# Reading a nanobody interface with Immunity protein 8

The starting design was a 116-residue nanobody, modelled against Immunity protein 8 from Actinomycetes with its CDR2 and CDR3 loops making most of the contact. Every structure here was predicted, and every outcome was computed from those structures rather than measured.

Target sequence: MARGTLIAESLEVGTVINDLPLRVHRLERVRPENISPEQTAAGTPAEWTLLFFDVADEDAERLADVLSGSLYSFGWYVDFATADETFVVFARRVFRYPSGDAAGRSEAQAYALSVGVPLSQTDW

Starting binder: QLQLVESGGGLVQAGGSMRLSCAASGSISGHSMGWHRQAPGKQRELVAAILDDLTKYDDSVKGRFTISRDNTKNTVYLQMNSLKVEDTAVYYCARSTKGSYGRFYWGQGTQVTVSS

In silico complex, binder last:
């Protein structure tokens, strides 16, 4: 099982995901405490809907591709992990590295900072 | 449940230095750690953050404050130099919460008062 968290507000209006069996096992409404000024300027809402999900490991790559086509640009991401790999997905960009690989994580972190994700949101 | 305990605050004259410490009851390795401050009547604001070798500072403290961490002691530090009256605030330690985006574990805070 690949496991991750999706912020519903990160998805472009009109997004439909219906050929990928996501199992949502927890839903939270939160007021994030670490929204950056850059994210606020880009229109990031003050309240988020977190969807904690599972997906079959064999669907992980396809999920990453779908999400990369569906995320708003600037300041948004989705992270999830299979047993062996971590995926960090941005608008039109997917990072994929062995879980625990410091070099792969550093590359994803550098990209995240460049597209407005604050440091505190990059501890994947 | 993770607990964060700040220490080192107090009264200091402008131009002086002070070092804050934050001891965590559990591991901080791999987590974003940070210092935030809240002056009376203002919102809590990020002062400094650290994750691995990456740091981020608010513009008002760059060159004066240094965040550091010691993962073997589960402790994060804030060295504050060239203190100004406007640095007066309650300083809070925070650790990111994996899997709960945008939420932190918070300490109870330590008062820093800078007198002219």
């Amino acid at each position: 099982m690949a496991r991750g968290t999706l912020i519903a507000e990160s998805l472009e209006v009109g997004t439909v995901i219906n050929d990928l069996p996501l199992r949502v096992h927890r839903l939270e409404r939160v007021r994030p405490e670490n929204i950056s000024p850059e994210q606020t300027a880009a229109g990031t809402p003050a309240e988020w809907t977190l969807l904690f999900f599972d997906v079959a490991d064999e669907d992980a790559e396809r999920l990453a591709d779908v999400l990369s086509g569906s995320l708003y640009s600037f300041g948004w991401y989705v992270d999830f992990a299979t047993a062996d790999e971590t995926f960090v997905v941005f608008a039109r960009r997917v990072f994929r590295y062995p879980s625990g690989d410091a070099a792969g994580r550093s590359e994803a972190q550098a990209y995240a900072l460049s597209v407005g994700v604050p440091l505190s949101q990059t501890d994947w | 449940q993770l607990q964060l305990v700040e220490s080192g605050g107090g009264l200091v004259q402008a131009g002086g230095s002070m070092r804050l410490s934050c001891a965590a009851s559990g591991s901080i390795s791999g987590h974003s750690m940070g210092w935030h401050r809240q002056a009376p009547g203002k919102q809590r604001e990020l002062v400094a953050a650290i994750l691995d070798d990456l740091t981020k500072y608010d513009d008002s403290v760059k060159g004066r404050f240094t965040i550091s961490r010691d993962n073997t002691k589960n402790t994060v530090y804030l060295q504050m130099n060239s203190l100004k009256v406007e640095d007066t605030a309650v300083y809070y330690c925070a650790r990111s919460t994996k899997g709960s985006y945008g939420r932190f574990y918070w300490g109870q805070g330590t008062q820093v008062t800078v007198s002219s």

Numbering runs sequentially along each chain, without an antibody scheme. In CDR3, binder Y101 lay against a largely hydrophobic patch of the target's strands, while binder G102 and F104 held target E33 and binder R103 paired with target E28. In CDR2, binder L51 and L54 rested on the loop around target L119, and binder D52 paired with target R105 on a helix.

## 1. Binder positions 51 and 101

Changing L to D at position 51 and Y to L at position 101 was likely a setback. Binder L51 had packed against target L119, T122 and D123, while binder Y101 had covered the strand patch and hydrogen-bonded to target D79. The candidate could not be placed reliably. An aspartate beside target D123 may have been repelled, though either change could have been responsible.

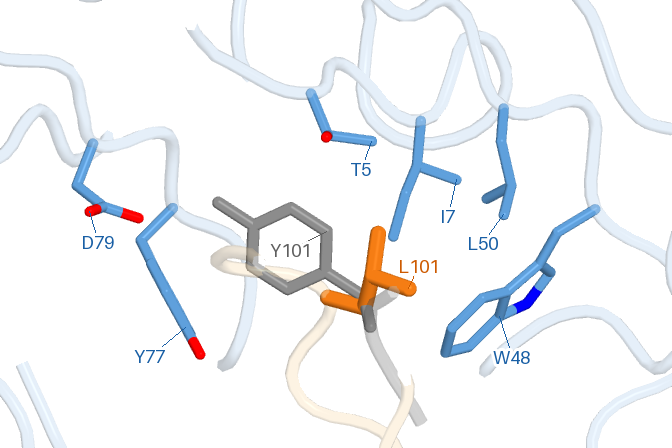
Y to L at binder position 101, with the old side chain gray, the new one orange, and target T5, I7, W48, L50, Y77 and D79 blue. Here and below, any dashes link polar atoms that lie close in one sampled model; the text follows the consensus of the predictions, so the two can differ.

## 2. Binder positions 101 and 104

According to the prediction, Y to N at position 101 with F to H at position 104 made the binder no better or worse at holding the target. Binder N101 only grazed target V30 and L50. Binder H104 kept target E33 and N34 but lost S120. The tyrosine's broad packing therefore seemed dispensable, although the starting design remained the current lead.

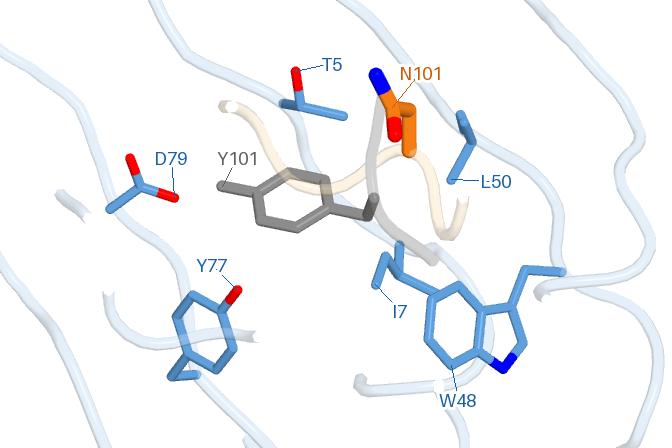
Y to N at binder position 101, with target T5, I7, W48, L50, Y77 and D79.

## 3. Binder positions 32 and 98

Substituting S to D at position 32 and K to N at position 98 reduced predicted affinity. Binder S32, in CDR1, had rested on target S120, and binder K98, in CDR3, on target D123. No dependable arrangement emerged. Adding an acid while removing a positive charge plausibly suited this aspartate-bearing loop poorly.

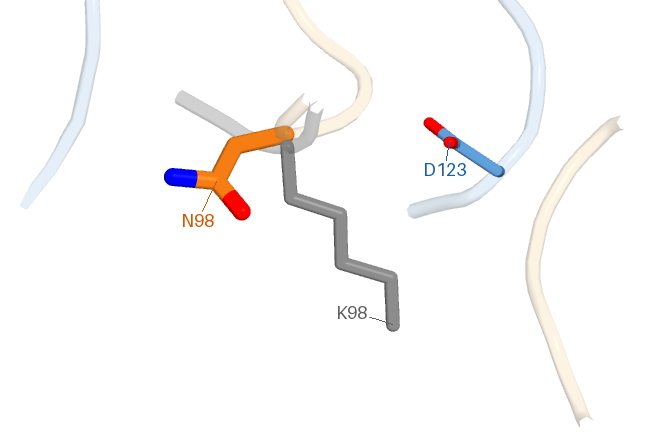
K to N at binder position 98, laid onto the earlier design's pose, with target D123.

## 4. Binder positions 96 and 103

Changing S to V at position 96 and R to L at position 103, both in CDR3, was probably a step back. Binder S96 had hydrogen-bonded to target D123, and binder R103 had formed a salt bridge with target E28. The new placement was uncertain, but neither hydrocarbon side chain could have reproduced those polar interactions.

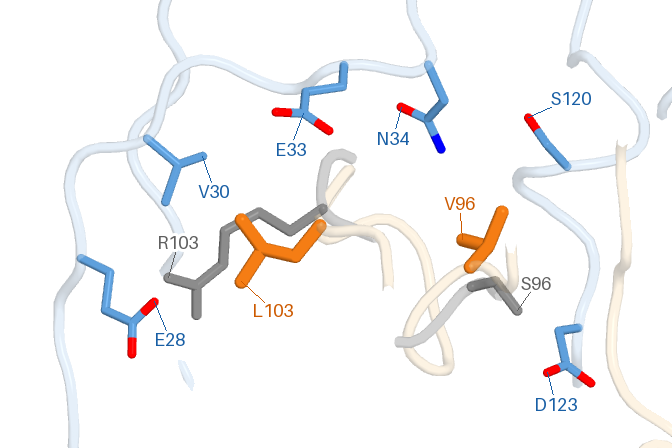
S to V at binder position 96 and R to L at position 103, with target residues including E28, E33 and D123.

## 5. Binder positions 32 and 54

With S to L at position 32 and L to A at position 54, the binder was predicted to hold the target less well. Its position became unclear. Leucine may have crowded target S120, where serine had fitted, while alanine offered less surface for the packing that binder L54 had made against target Q109 and L119.

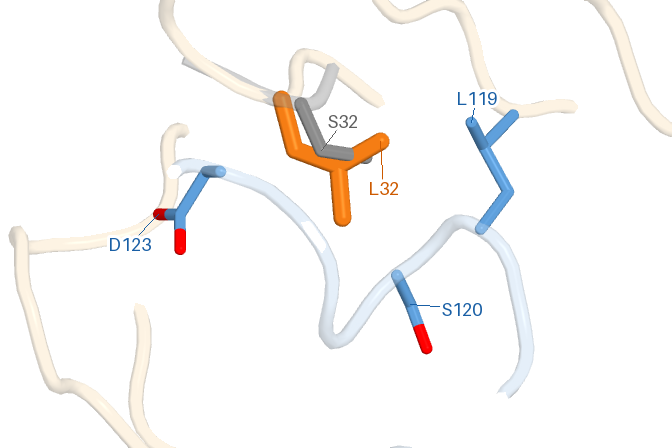
S to L at binder position 32, with target L119, S120 and D123.

## 6. Binder positions 101 and 103

Substituting Y to F at position 101 and R to L at position 103 lowered computed affinity. The first removed the hydroxyl available to target D79, and the second removed the charge paired with target E28. No trustworthy complex resulted. Since candidate 2 had tolerated losing the tyrosine, the arginine seemed the costlier loss.

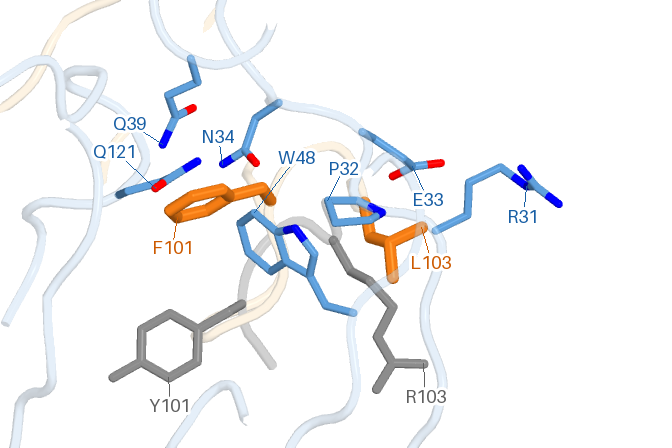
Y to F at binder position 101 and R to L at position 103, laid onto the earlier design's pose, with target residues including P32, E33, N34 and W48.

## 7. Binder positions 55 and 98

Changing T to I at position 55 and K to R at position 98 was likely a wash, and neither was kept. Binder position 55, in CDR2, only brushed target L119 with either side chain. Binder R98 exchanged lysine's packing on target D123 for a hydrogen bond to its backbone, but approached target R105, whose like charge may have offset any benefit.

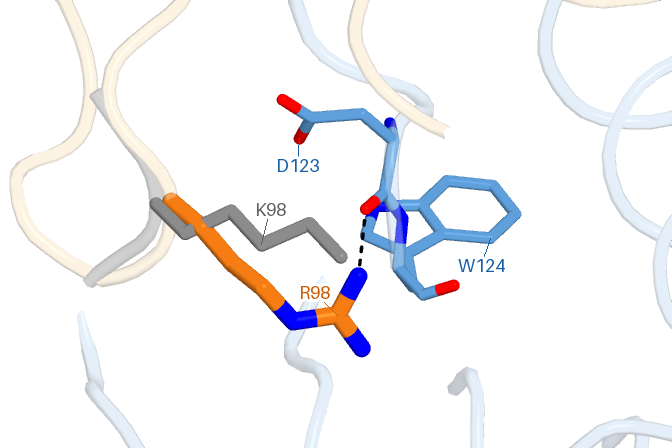
K to R at binder position 98, with target D123 and W124.

## 8. Binder positions 31 and 55

According to the prediction, H to Y at position 31 with T to I at position 55 made the binder better at holding the target, and this became the current lead. In CDR1, binder Y31 skimmed target D123, whereas histidine had lacked a steady partner. Binder I55 brushed target L119 as threonine had. Binder Y101 gained target F52 and lost I7, L50 and Y77. These contacts did not readily explain the gain.

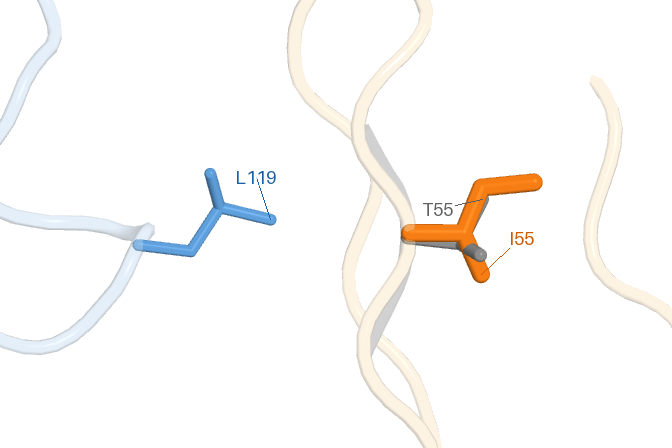
T to I at binder position 55, with target L119.

## 9. Binder positions 99 and 102

Substituting G to L at position 99 and G to P at position 102 sharply reduced predicted affinity. Both CDR3 glycines had made backbone hydrogen bonds, binder G99 to target N34 and D123, and binder G102 to target E33. The candidate found no convincing fit. Leucine's bulk or proline's constrained backbone may have disturbed the loop's shape.

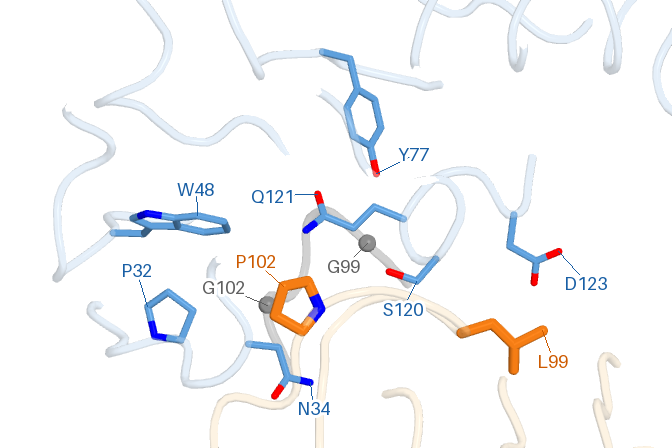
G to L at binder position 99 and G to P at position 102, with target residues including P32, N34, W48 and D123.

## 10. Binder positions 100 and 101

Changing S to N at position 100 and Y to T at position 101 was likely an improvement, and both joined the current lead. In CDR3, binder S100 had packed against target T5 and I7, with a backbone hydrogen bond to target Y77; asparagine instead lay against I7 and Y77. Binder T101 kept target F52 but lost T5. A smaller residue at 101 may have let its neighbour settle better.

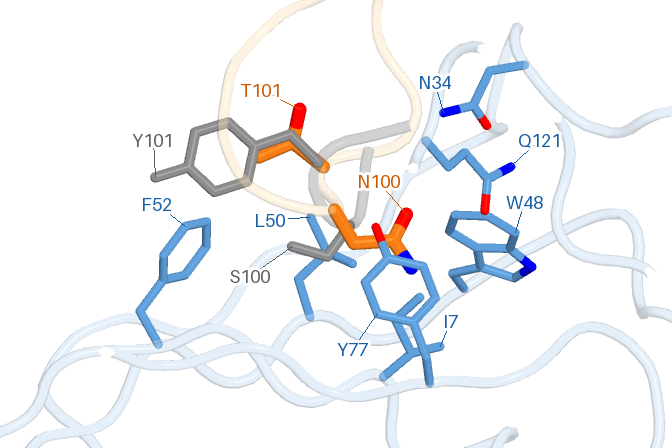
S to N at binder position 100 and Y to T at position 101, with target residues including I7, L50, F52 and Y77.

## 11. Binder positions 52 and 100

With D to N at position 52 and N to S at position 100, the modelled binder held the target less well. Neutral binder N52 lost the salt bridge and scarcely reached target R105. Binder S100 met target T5 and I7 and hydrogen-bonded to Y77, while binder T101 lost target F52. The missing charge was a plausible cause, though it was not isolated.

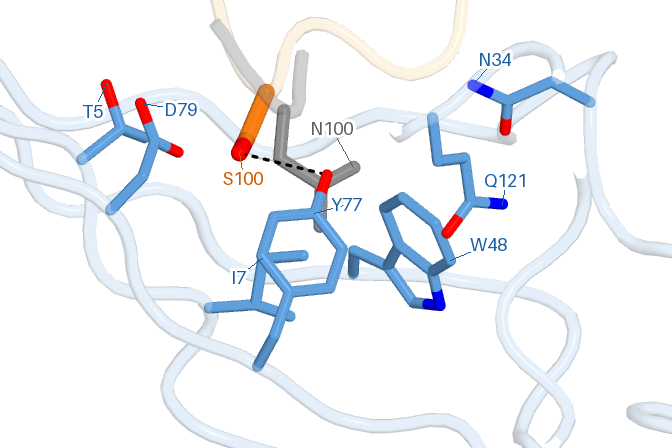
N to S at binder position 100, with target residues including T5, I7 and Y77.

## 12. Binder positions 31 and 100

Substituting Y to H at position 31 and N to Y at position 100 reduced expected affinity. Binder position 31 still grazed target D123, and binder Y100 added packing against target T5 and W48. However, binder K98 lost target D123, and binder T101 lost target F52. The larger ring may have gained its contacts at its neighbours' expense.

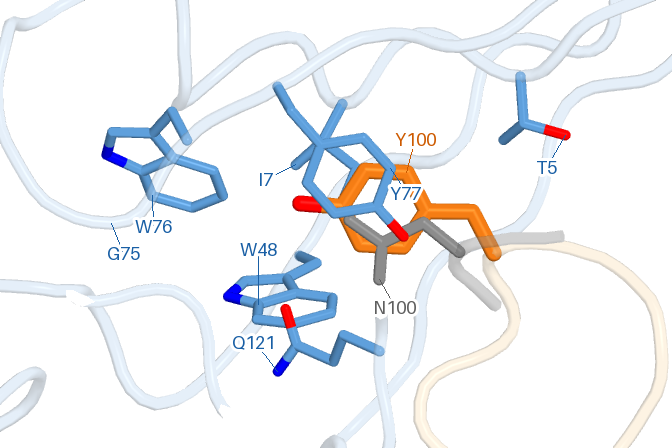
N to Y at binder position 100, with target residues including T5, I7, W48 and Y77.

## 13. Binder positions 31 and 104

Changing Y to S at position 31 and F to H at position 104 was likely a large setback. Binder S31 still skimmed target D123, binder H104 lost target S120, and binder S96 moved its hydrogen bond from target D123 to the S120 backbone. Candidate 2 had tolerated this histidine, hinting that binder Y31 mattered more than its faint contact suggested, although the backgrounds differed.

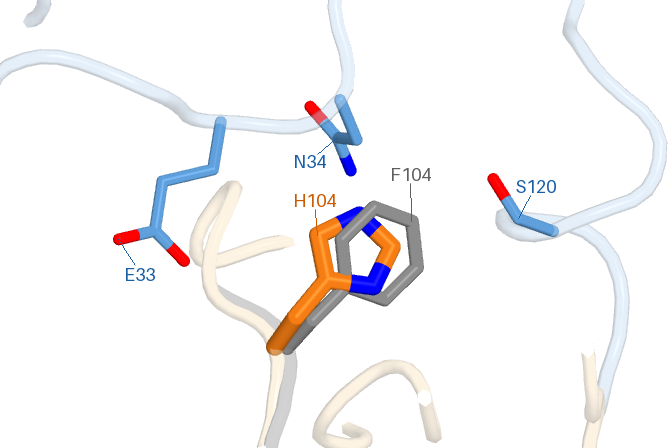
F to H at binder position 104, with target E33, N34 and S120.

## 14. Binder positions 32 and 102

According to the prediction, S to F at position 32 with G to P at position 102 made the binder far worse at holding the target. Binder F32 added contacts with target L119 and D123. Binder P102 kept the backbone bond to target E33 and gained V30, P32, W48 and L50. Despite further new hydrogen bonds, binder L54 lost target Q109, binder T101 lost target F52, and binder K98 lost its bond to target D123. The added contacts may have come with strain.

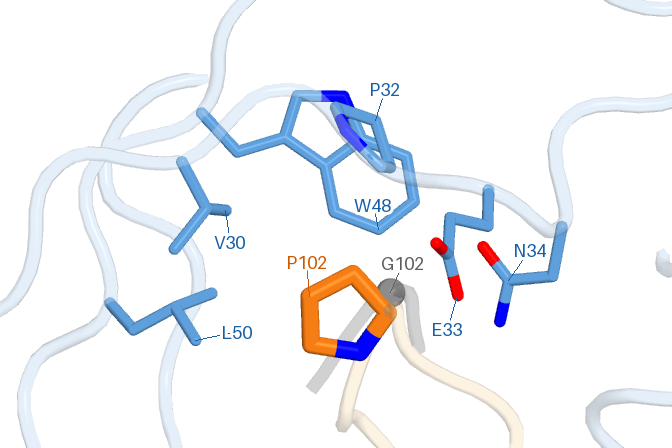
G to P at binder position 102, with target V30, P32, E33, N34, W48 and L50.

## 15. Binder positions 32 and 103

Substituting S to T at position 32 and R to Y at position 103 greatly reduced computed affinity. The complex could not be modelled with confidence. Tyrosine could not replace the salt bridge to target E28, and threonine's extra methyl may have fitted poorly against target S120.

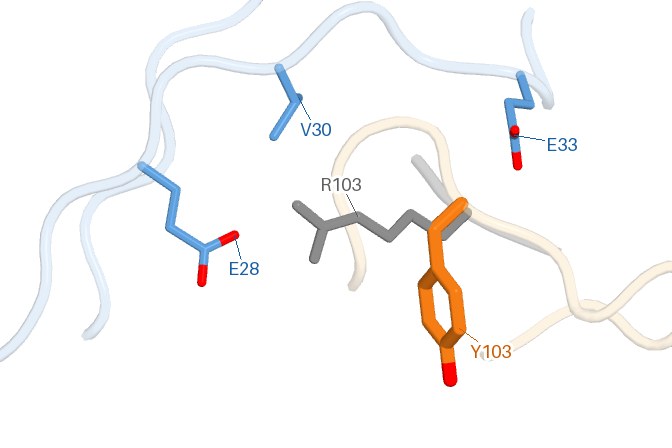
R to Y at binder position 103, laid onto the earlier design's pose, with target E28, V30 and E33.

## 16. Binder positions 98 and 100

Changing K to R at position 98 and N to P at position 100 was probably a major setback. Binder K98 had held target D123, and binder N100 had lain against target I7 and Y77; their replacements had no reliable placement. Because candidate 7 had tolerated this arginine, suspicion fell on proline, which restricts the backbone and lacks an amide hydrogen.

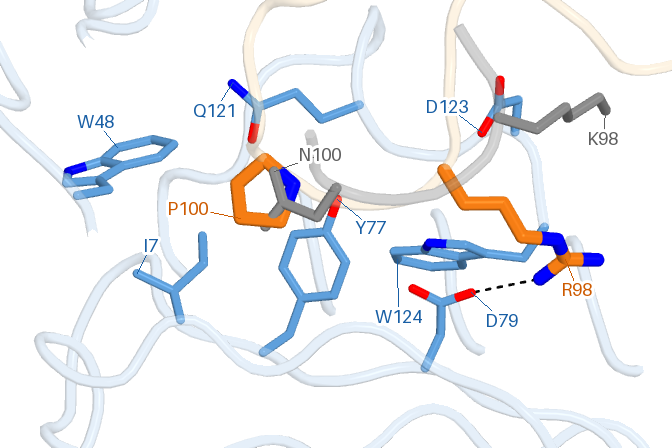
K to R at binder position 98 and N to P at position 100, with target residues including I7, Y77 and D123.

## 17. Binder positions 53 and 99

With D to G at position 53 and G to A at position 99, the binder was predicted to hold the target better, and it became the current lead. Neither new residue touched the target steadily; previously, only the glycine at 99 had grazed target D79. Binder D52 gained a hydrogen bond to target Q109, while binder K98 lost its bond to the target D123 backbone. The benefit seemed indirect, perhaps through a more flexible CDR2.

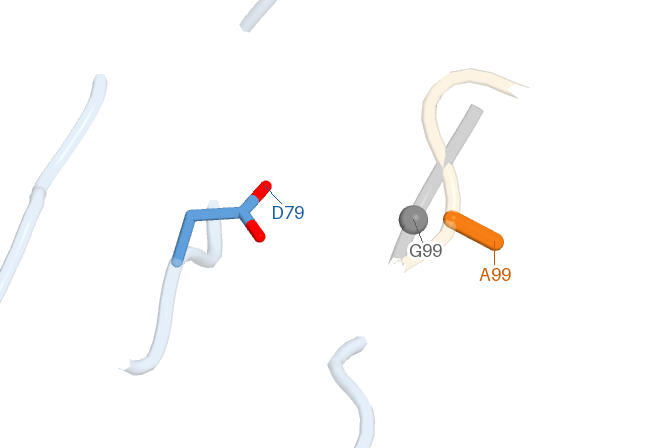
G to A at binder position 99, with target D79.

## 18. Binder positions 55 and 101

Substituting I to T at position 55 and T to Y at position 101 sharply lowered predicted affinity. Binder position 55 still brushed target L119, position 101 still packed against target L50 and F52, and binder N100 gained target T5. The contacts did not explain so large a loss.

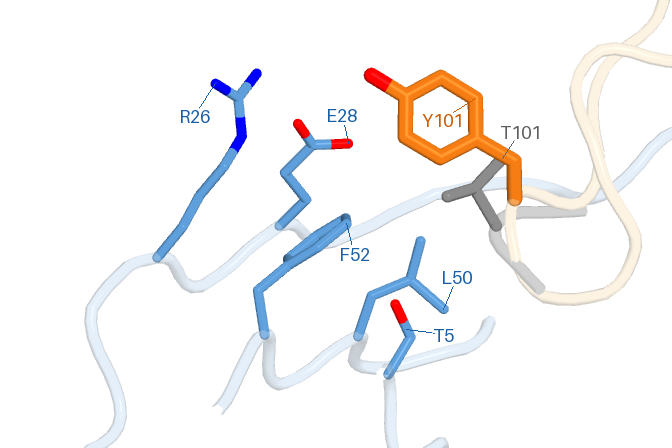
T to Y at binder position 101, with target T5, R26, E28, L50 and F52.

## The resulting design and what the target wants

Candidate 17 was the best overall, with a confidently modelled interface and far better predicted binding than the start. It carried binder Y31, G53, I55, A99, N100 and T101, accumulated from candidates 8, 10 and 17.

Final binder: QLQLVESGGGLVQAGGSMRLSCAASGSISGYSMGWHRQAPGKQRELVAAILDGLIKYDDSVKGRFTISRDNTKNTVYLQMNSLKVEDTAVYYCARSTKANTGRFYWGQGTQVTVSS

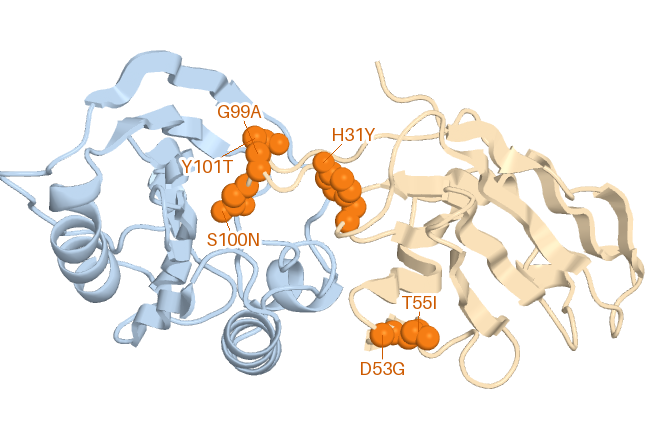
The whole final complex, with the target pale blue, the binder pale orange, and side chains that differ from the start as orange spheres.

The predictions favored complementary charges: an acid at binder position 52 for target R105, and arginine at 103 for target E28. Along the target loop from L119 to D123, they favored binder leucines at 51 and 54, small serines at 32 and 96, and a positive side chain at 98. Binder G102, F104 and framework W106 supplied hydrogen bonds to target E33.

On the strand patch, they favored modest polar side chains, with binder N100 hydrogen-bonding to target Y77 and binder T101 resting on target L50 and F52. Binder Y31, G53, I55 and A99 accompanied gains despite little direct contact.

Because changes came in pairs, each single-position preference remained an inference. With that caution, the predictions favored preserving both salt bridges and avoiding an acid at binder position 51, anything larger than serine at 32, proline at 100 or 102, and tyrosine at 100 or 101.